The starting design is an antibody Fv that sits against a bacterial 1,4-dihydroxy-2-naphthoyl-CoA hydrolase, with both chains touching the target.

Target: MAFVYYRTVHFADTDAAGVVYFANLLSICHEAYEASLAATHIALPQFFRSQTVAIPIAHAAIDFFQPLTCGQTLGVHLVPQASAKPSEFVITYQIYGVTHPEAVDARDRPVATATTRHVCINPSLRHRQDLPAAMVHWLNTWAEGA

Starting design: VH: QVQLQESGPGLVKPSETLSLTCTVSGFSISKYFWHWVRQAPGKGLEWLGVIFTSGETYYNTPFTSRLTISVDTSKNQFSLKLSSVTAADTAVYYCARSYQTALDHWGQGTLVTVSS VL: EIVLTQSPDFQSVTPKEKVTITCRASQSVKGVLHWYQQKPDQSPKLLIKHVMILQSGIPSRFSGSGSGTDFTLTINSLEAEDAATYYCQQNNGSQITFGQGTKLEIK

The predicted pose of the binder on its target:
Amino acid sequence: MAFVYYRTVHFADTDAAGVVYFANLLSICHEAYEASLAATHIALPQFFRSQTVAIPIAHAAIDFFQPLTCGQTLGVHLVPQASAKPSEFVITYQIYGVTHPEAVDARDRPVATATTRHVCINPSLRHRQDLPAAMVHWLNTWAEGA
Amino acid sequence: QVQLQESGPGLVKPSETLSLTCTVSGFSISKYFWHWVRQAPGKGLEWLGVIFTSGETYYNTPFTSRLTISVDTSKNQFSLKLSSVTAADTAVYYCARSYQTALDHWGQGTLVTVSS
Amino acid sequence: EIVLTQSPDFQSVTPKEKVTITCRASQSVKGVLHWYQQKPDQSPKLLIKHVMILQSGIPSRFSGSGSGTDFTLTINSLEAEDAATYYCQQNNGSQITFGQGTKLEIK
């Protein structure tokens, strides 16, 4: 299944030049990540407050191909990818402009892309550990949407 | 076309178990997420719970001790059992499918009356 | 627990008028808010997903807007067939909740 998160760019997402600052685009991508977790019924309050599982972002990269401005509606396409290491995964985000709510066309190009690498740890022991079963299920659910 | 159809007894006695089945056609039940939602007469919608493709279940908090949702992939069906019913459990029961957090397909609903 | 409160509970409306229904969340629902239409003696139907995206087959007179805790469903030129009860819905991964509903009737 494919996961898409729709989000309007707000004034607060923009900098003094009126365009989305790169850190705010990562925050928007994180909203898509959270929504994808909720869609597989991972309880977000418990997930982010867990004392035995933490999944921090170890790396992030963004490419902007067009400036993003207030009032623009974005479709954030999220595709998680398994890593060779069972404690890690990568999310690839492709961000498209949506000109009409009912218009669903094949878009030629994203307006931005992002990649994040996530590492599962036990926060008390500060050791890597395998993804919990709920995260493996989440990964398998959305990876097939690519 | 994905279609959902509820079936089961329309009348259940107090203290007994309400049992319903949802039959899914046009799509494999081993994909997507499958919900039960109910609506008491003249009232709003109340989410009961969901079953994952893995067989895992999540229930609305008030129902955790009484509710069981299960799946039979060979029949492309999922089921609801609600134990120890009272008149307060009288409602139309809907099965539904979710996609990207939205309930995009609903059954037609079946009225279950809890009465002596 | 996220409570969704709709306003108004009930409204009697005239065809071709603009109708606005609001949904207020007790805490932020980050774009995971959906609208359903339920006509008398029918099951609910998904109307709008992710705040503002019309489900396939829904007329363009319907639109959604909002962010954070405040959301709006708008019917820009009411048709008689739009007489129904409307519900908002959120999903935070642990619980799915609906608003109490807004019933629209034709005058």
């Amino acid at each position: 299944m494919a996961f898409v998160y729709y989000r309007t760019v707000h004034f607060a997402d923009t900098d003094a030049a009126g365009v989305v600052y790169f850190a705010n685009l990562l925050s928007i991508c994180h909203e898509a990540y959270e929504a994808s977790l909720a869609a597989t019924h991972i309880a977000l309050p418990q997930f982010f407050r867990s004392q035995t599982v933490a999944i921090p972002i170890a790396h992030a990269a963004i490419d902007f191909f067009q400036p993003l401005t207030c009032g623009q509606t974005l479709g954030v396409h999220l595709v998680p990818q398994a890593s060779a290491k069972p404690s890690e995964f990568v999310i690839t985000y492709q961000i498209y402009g949506v000109t009409h709510p009912e218009a669903v066309d094949a878009r030629d190009r994203p307006v931005a892309t992002a990649t994040t690498r996530h590492v599962c740890i036990n926060p008390s022991l500060r050791h890597r550990q395998d993804l919990p079963a709920a995260m493996v299920h989440w990964l398998n659910t959305w990876a097939e949407g690519a | 076309q994905v279609q959902l159809q509820e079936s089961g007894p329309g009348l259940v006695k107090p203290s007994e178990t309400l049992s319903l089945t949802c039959t899914v056609s046009g799509f494999s039940i081993s994909k997507y997420f499958w919900h039960w939602v109910r609506q008491a007469p003249g009232k709003g919608l109340e989410w009961l719970g969901v079953i994952f493709t893995s067989g895992e279940t999540y229930y609305n908090t008030p129902f955790t001790s009484r509710l069981t949702i299960s799946v039979d992939t060979s029949k492309n069906q999922f089921s609801l059992k609600l134990s120890s019913v009272t008149a307060a459990d009288t409602a139309v029961y809907y099965c539904a499918r979710s996609y990207q957090t939205a309930l995009d397909h609903w059954g037609q609903g079946t009225l279950v009356t809890v009465s002596s | 627990e996220i409570v969704l409160t709709q306003s108004p509970d009930f409204q009697s409306v005239t065809p071709k008028e603009k109708v606005t229904i609001t949904c207020r969340a007790s805490q932020s629902v980050k774009g995971v808010l959906h609208w359903y239409q339920q006509k008398p003696d029918q099951s609910p139907k998904l109307l709008i997903k992710h705040v503002m995206i019309l489900q396939s087959g829904i007329p363009s007179r319907f639109s959604g807007s909002g962010s954070g805790t405040d959301f709006t469903l708008t019917i820009n030129s009411l048709e008689a067939e739009d007489a129904a009860t409307y519900y908002c819905q959120q999903n935070n991964g642990s619980q799915i909740t609906f608003g109490q509903g807004t019933k629209l009737e034709i005058k």

All structures and binding effects here are computed, not measured. Numbering is sequential along each chain. Binder residues are marked heavy or light, and unmarked residues are the target's.

Heavy Val50, Phe52 and Tyr58 gather with light Ile96 around the target's His41. Heavy CDR3 meets the target's N-terminus, light CDR2 covers Tyr6 on the strand that follows, and light CDR1 and CDR3 reach the helix bearing Glu34 and Ala38.

Heavy Tyr99, in CDR3, lies against Met1 and hydrogen-bonds to the Ala2 backbone. Would skipping Y99E mean missing a better binder?

Prediction: Yes, it binds far better and becomes the running best. The glutamate only grazes Met1 and Trp142, but heavy Gln100 moves its hydrogen bond from the backbone of Ala2 to that of Val4. Heavy Phe52 gains Thr141 and heavy Glu56 gains His137, while some light-chain packing is lost. Removing the bulky ring may let the interface settle differently.

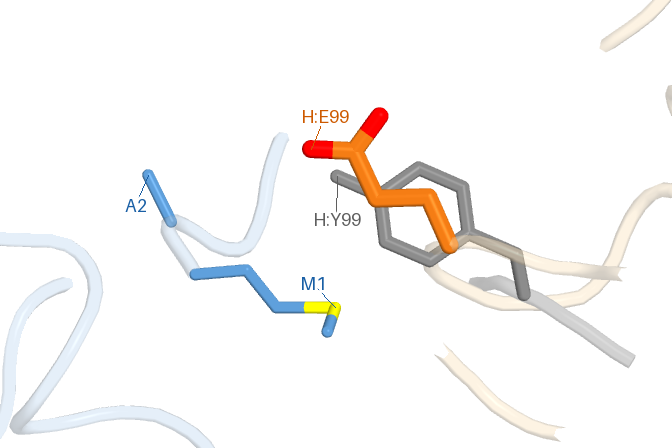
Heavy Y99E beside Met1 and Ala2, with the old side chain gray, the new one orange and target residues blue. Dashes in these pictures mark polar contacts in a single prediction; the text counts only contacts that most of the models share.

Heavy Lys31, in CDR1, just brushes Met1. Does the Fv bind better with K31H?

Prediction: No, worse, so the lysine stays. Histidine makes the same faint contact, and heavy Phe52 loses Thr141. The local contacts do not explain the decline.

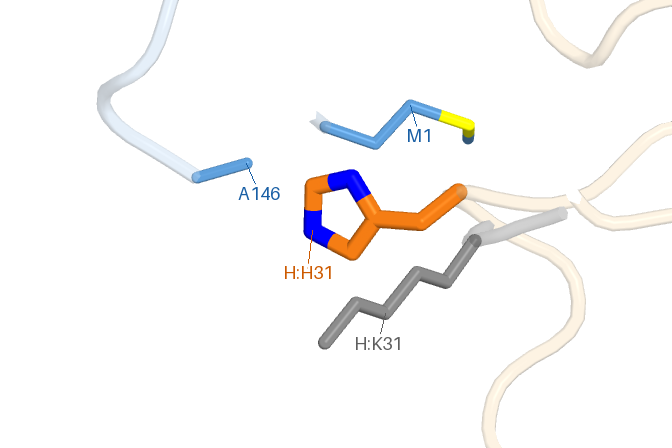
Heavy K31H with the target's Met1 and Ala146.

Heavy Tyr58, in CDR2, rests on His41 and His137, while light Val32, in CDR1, hardly reaches Ala35. Is complex formation favoured or disfavoured by heavy Y58T with light V32L?

Prediction: Disfavoured, and neither is kept. The leucine packs against Ala35 and light Leu54 gains Pro101, but the threonine holds only His41, and heavy Phe52 loses Thr141. Lost packing on the His137 helix may outweigh the gains.

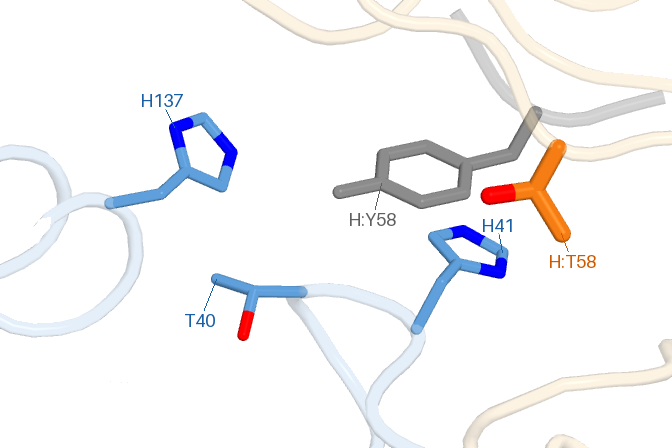
Heavy Y58T with the target's Thr40, His41 and His137.

Heavy Phe33, in CDR1, nestles among Met1, Thr141 and Trp142. Light Ile53, in CDR2, contacts Tyr6 and Pro101. Does heavy F33H with light I53F help or harm binding?

Prediction: Neither, really, and the running best stands. The histidine only skims Thr141 and Trp142, whereas the new phenylalanine adds Val98 and heavy Gln100 regains its bond to Ala2. A loss and a gain may be cancelling.

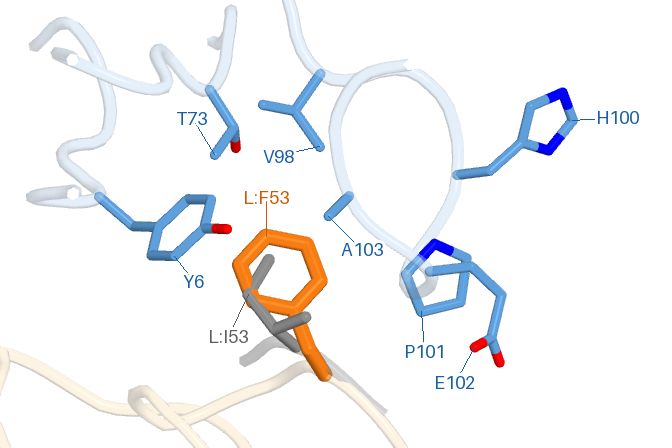
Light I53F with nearby target residues, including Tyr6, Val98 and Pro101.

In the two CDR2 loops, heavy Glu56 leans on His137 and light His50 on Tyr6. Would leaving out heavy E56N with light H50R mean missing a better binder?

Prediction: No, binding declines sharply, and both are dropped. The complex cannot be placed reliably, so there are no contacts to explain the result, and neither substitution can be singled out.

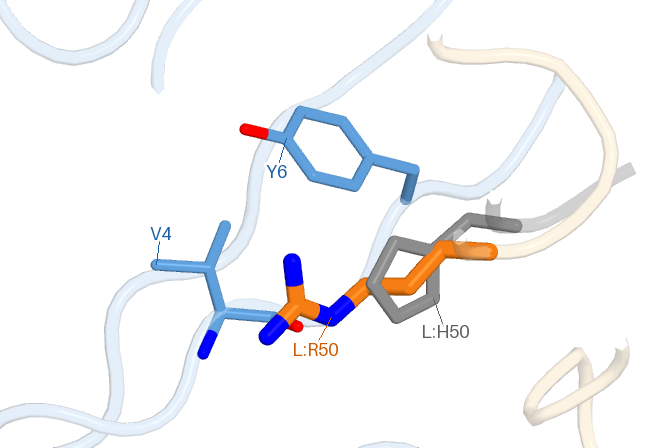
Light H50R with the target's Val4 and Tyr6.

In CDR2, light Met52 touches Thr73 and light Gln55 grazes Glu102. Does the design bind better with M52L and Q55R?

Prediction: No, worse, and the running best is unchanged. Both positions keep their contacts, but the backbone hydrogen bonds from light Lys30 to Tyr5 and light Ser94 to His41 disappear, and heavy Phe52 leaves Thr141. This suggests a small shift across the interface.

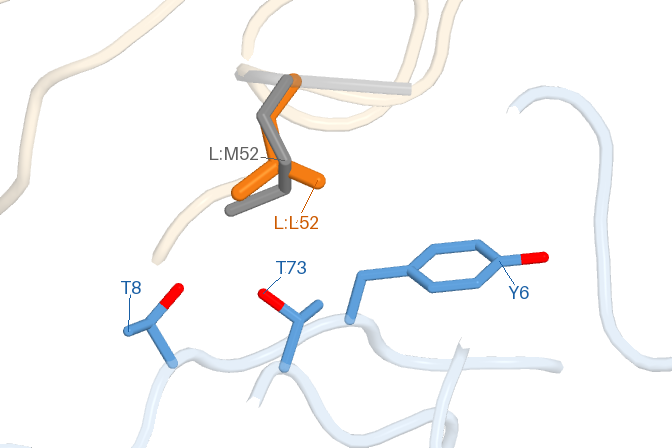
Light M52L with the target's Tyr6, Thr8 and Thr73.

Light Asn92, in CDR3, makes only glancing contact with Ala38 and Leu44. Is complex formation favoured or disfavoured by N92Y?

Prediction: Favoured, and this design becomes the running best. The tyrosine hydrogen-bonds to Glu34 and packs against Glu34, Ala35 and Leu44, while heavy Ser54 gains a hydrogen bond to His137. Tyrosine probably suits this mixed surface because its ring covers nonpolar side chains while its hydroxyl can pair with a carboxylate.

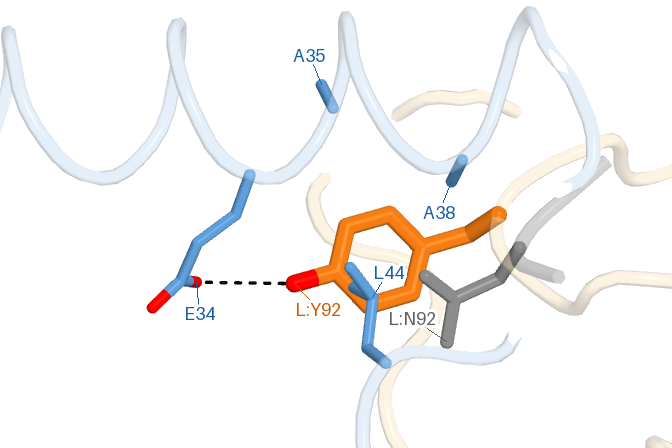
Light N92Y with the target's Glu34, Ala35, Ala38 and Leu44.

Heavy Val50, in CDR2, sits against His41. Does V50Y help or harm binding?

Prediction: It harms binding greatly, so the valine stays. The tyrosine still touches His41, but heavy Phe52 loses Thr40 and His41, and heavy Ser54 loses its bond to His137. The large ring likely crowds its neighbours away from the target.

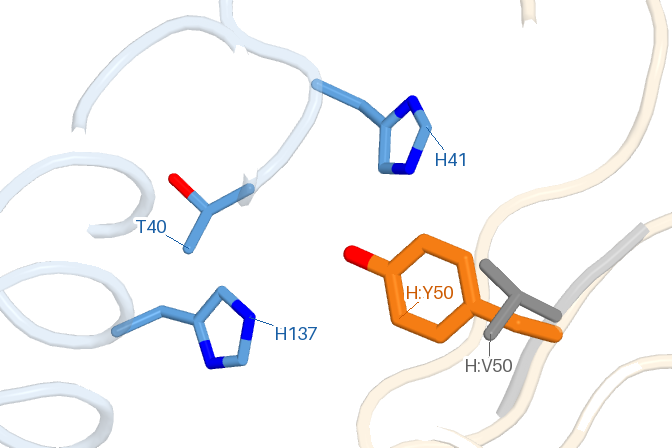
Heavy V50Y with the target's Thr40, His41 and His137.

Light Tyr92 bonds to Glu34 and covers Ala35 and Leu44. Would passing over Y92I mean missing a better binder?

Prediction: No, binding declines, and the tyrosine is retained. Isoleucine packs against Ala35 and Ala38 but gives up Glu34 and Leu44, and the bond from heavy Ser54 to His137 also goes. Hydrophobicity alone seems unable to replace tyrosine's reach and hydroxyl.

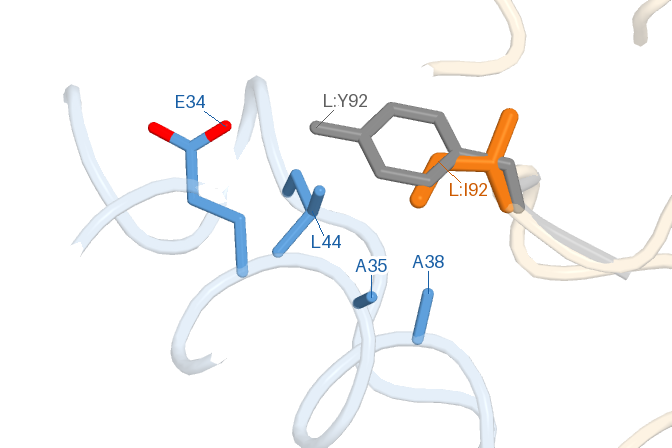
Light Y92I with the target's Glu34, Ala35, Ala38 and Leu44.

Heavy Phe52, in CDR2, contacts Thr40, His41, His137 and Thr141, while light Gly31, in CDR1, has no lasting contact. Does the Fv bind better with heavy F52L and light G31S?

Prediction: Yes, better, and both join the running best. The leucine keeps only Thr40, but the serine packs against Tyr5 and hydrogen-bonds to it and to the Tyr6 backbone. Light Asn91 gains a bond to the Ala38 backbone and light Ser94 packs against His41, while heavy Ser54 and Tyr58 lose their bonds to His137. The serine's hold on the strand plausibly drives the gain, though neither substitution is tested alone.

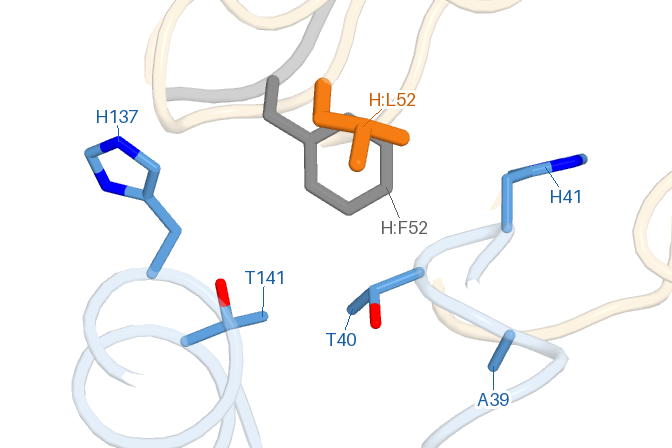
Heavy F52L with the target's Ala39, Thr40, His41, His137 and Thr141.

Heavy Tyr58 now rests on His41 alone. Is complex formation favoured or disfavoured by Y58F?

Prediction: Neither, so the tyrosine remains. Phenylalanine keeps the His41 contact, suggesting that the hydroxyl adds little in this design.

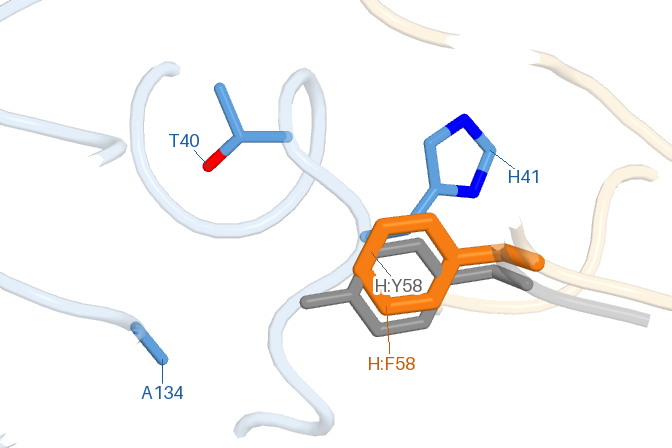
Heavy Y58F with the target's Thr40, His41 and Ala134.

Light Ser31 bonds to Tyr5 and Tyr6, and light Gly93, in CDR3, brushes Ala38. Do S31F and G93A together help or harm binding?

Prediction: Neither, really, and they are not carried forward. The phenylalanine loses the hydrogen bonds but lies along Tyr5, Tyr6, Arg7, Thr8 and His10, while the alanine finds no stable partner. Broader packing may make up for the lost bonds.

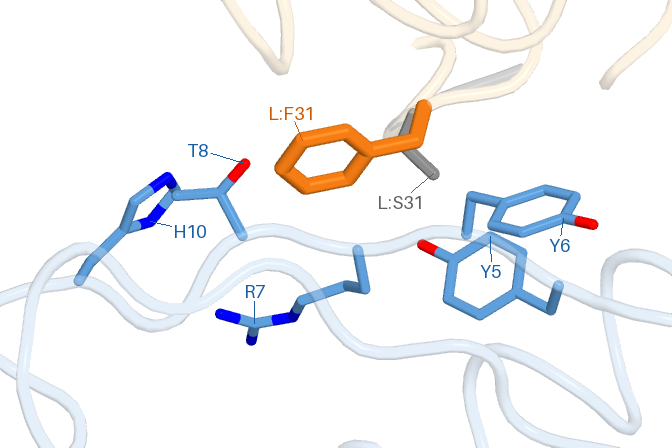
Light S31F with the target's Tyr5 through Thr8 and His10.

Heavy Lys31 still grazes Met1, and light Ser31 holds the strand at Tyr5 and Tyr6. Would omitting heavy K31N with light S31R mean missing a better binder?

Prediction: No, binding declines, and both are set aside. The asparagine grazes Met1 as before. The arginine packs against Tyr5 and Arg7 and keeps the Tyr6 bond, but loses the bonds to Tyr5. That loss, or positive charge beside Arg7, may be responsible, although the heavy substitution could also contribute.

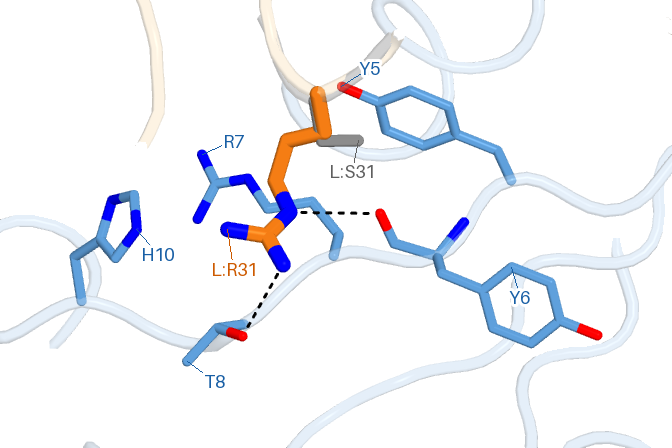
Light S31R with the target's Tyr5 through Thr8 and His10.

Heavy Phe33 packs among Met1, Thr141 and Trp142. Does the design bind better with F33N?

Prediction: No, far worse, so the phenylalanine stays. Asparagine makes no persistent contact, and the only gain is light Met52 touching Thr8. A small polar side chain probably leaves this largely nonpolar patch uncovered, where histidine's ring retained a trace of contact.

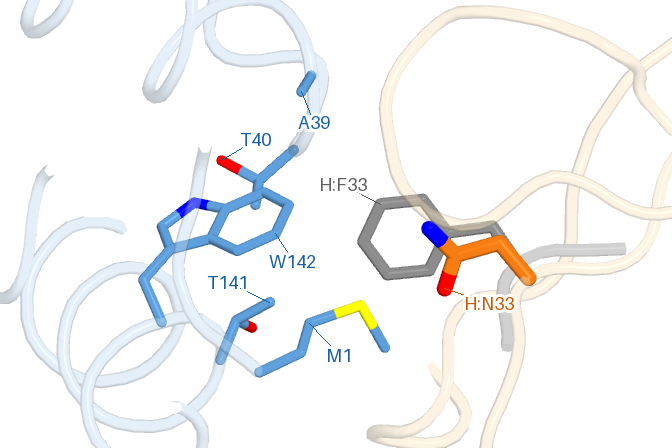
Heavy F33N with the target's Met1, Ala39, Thr40, Thr141 and Trp142.

The best design overall carries heavy F52L and Y99E with light G31S and N92Y, and is predicted to bind far better than the start.

Final design: VH: QVQLQESGPGLVKPSETLSLTCTVSGFSISKYFWHWVRQAPGKGLEWLGVILTSGETYYNTPFTSRLTISVDTSKNQFSLKLSSVTAADTAVYYCARSEQTALDHWGQGTLVTVSS VL: EIVLTQSPDFQSVTPKEKVTITCRASQSVKSVLHWYQQKPDQSPKLLIKHVMILQSGIPSRFSGSGSGTDFTLTINSLEAEDAATYYCQQNYGSQITFGQGTKLEIK

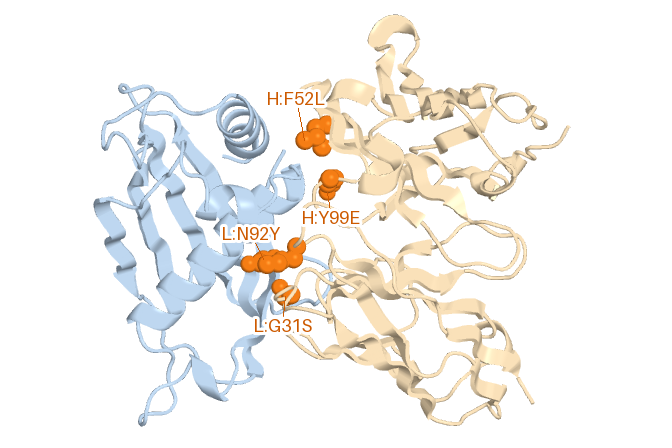
The final complex, with the target pale blue, the binder pale orange and side chains that differ from the start as orange spheres.

Against this target, the predictions favour a nonpolar ring at heavy 33 against Met1, Thr141 and Trp142, and tyrosine at light 92 to span Glu34 and Leu44. Around His41 they favour compact valine at heavy 50, with either tyrosine or phenylalanine at heavy 58. Glutamate does far better than tyrosine at heavy 99. At light 31, the target's strand accepts a hydrogen-bonding serine, which arrived alongside leucine at heavy 52, and perhaps a broadly packing phenylalanine.

The predictions argue against bulk at heavy 50, a small polar residue at heavy 33, isoleucine at light 92 and histidine at heavy 31. Every design that adds arginine to light CDR1 or CDR2 also fares worse, though each carries a second substitution, so that warning is tentative.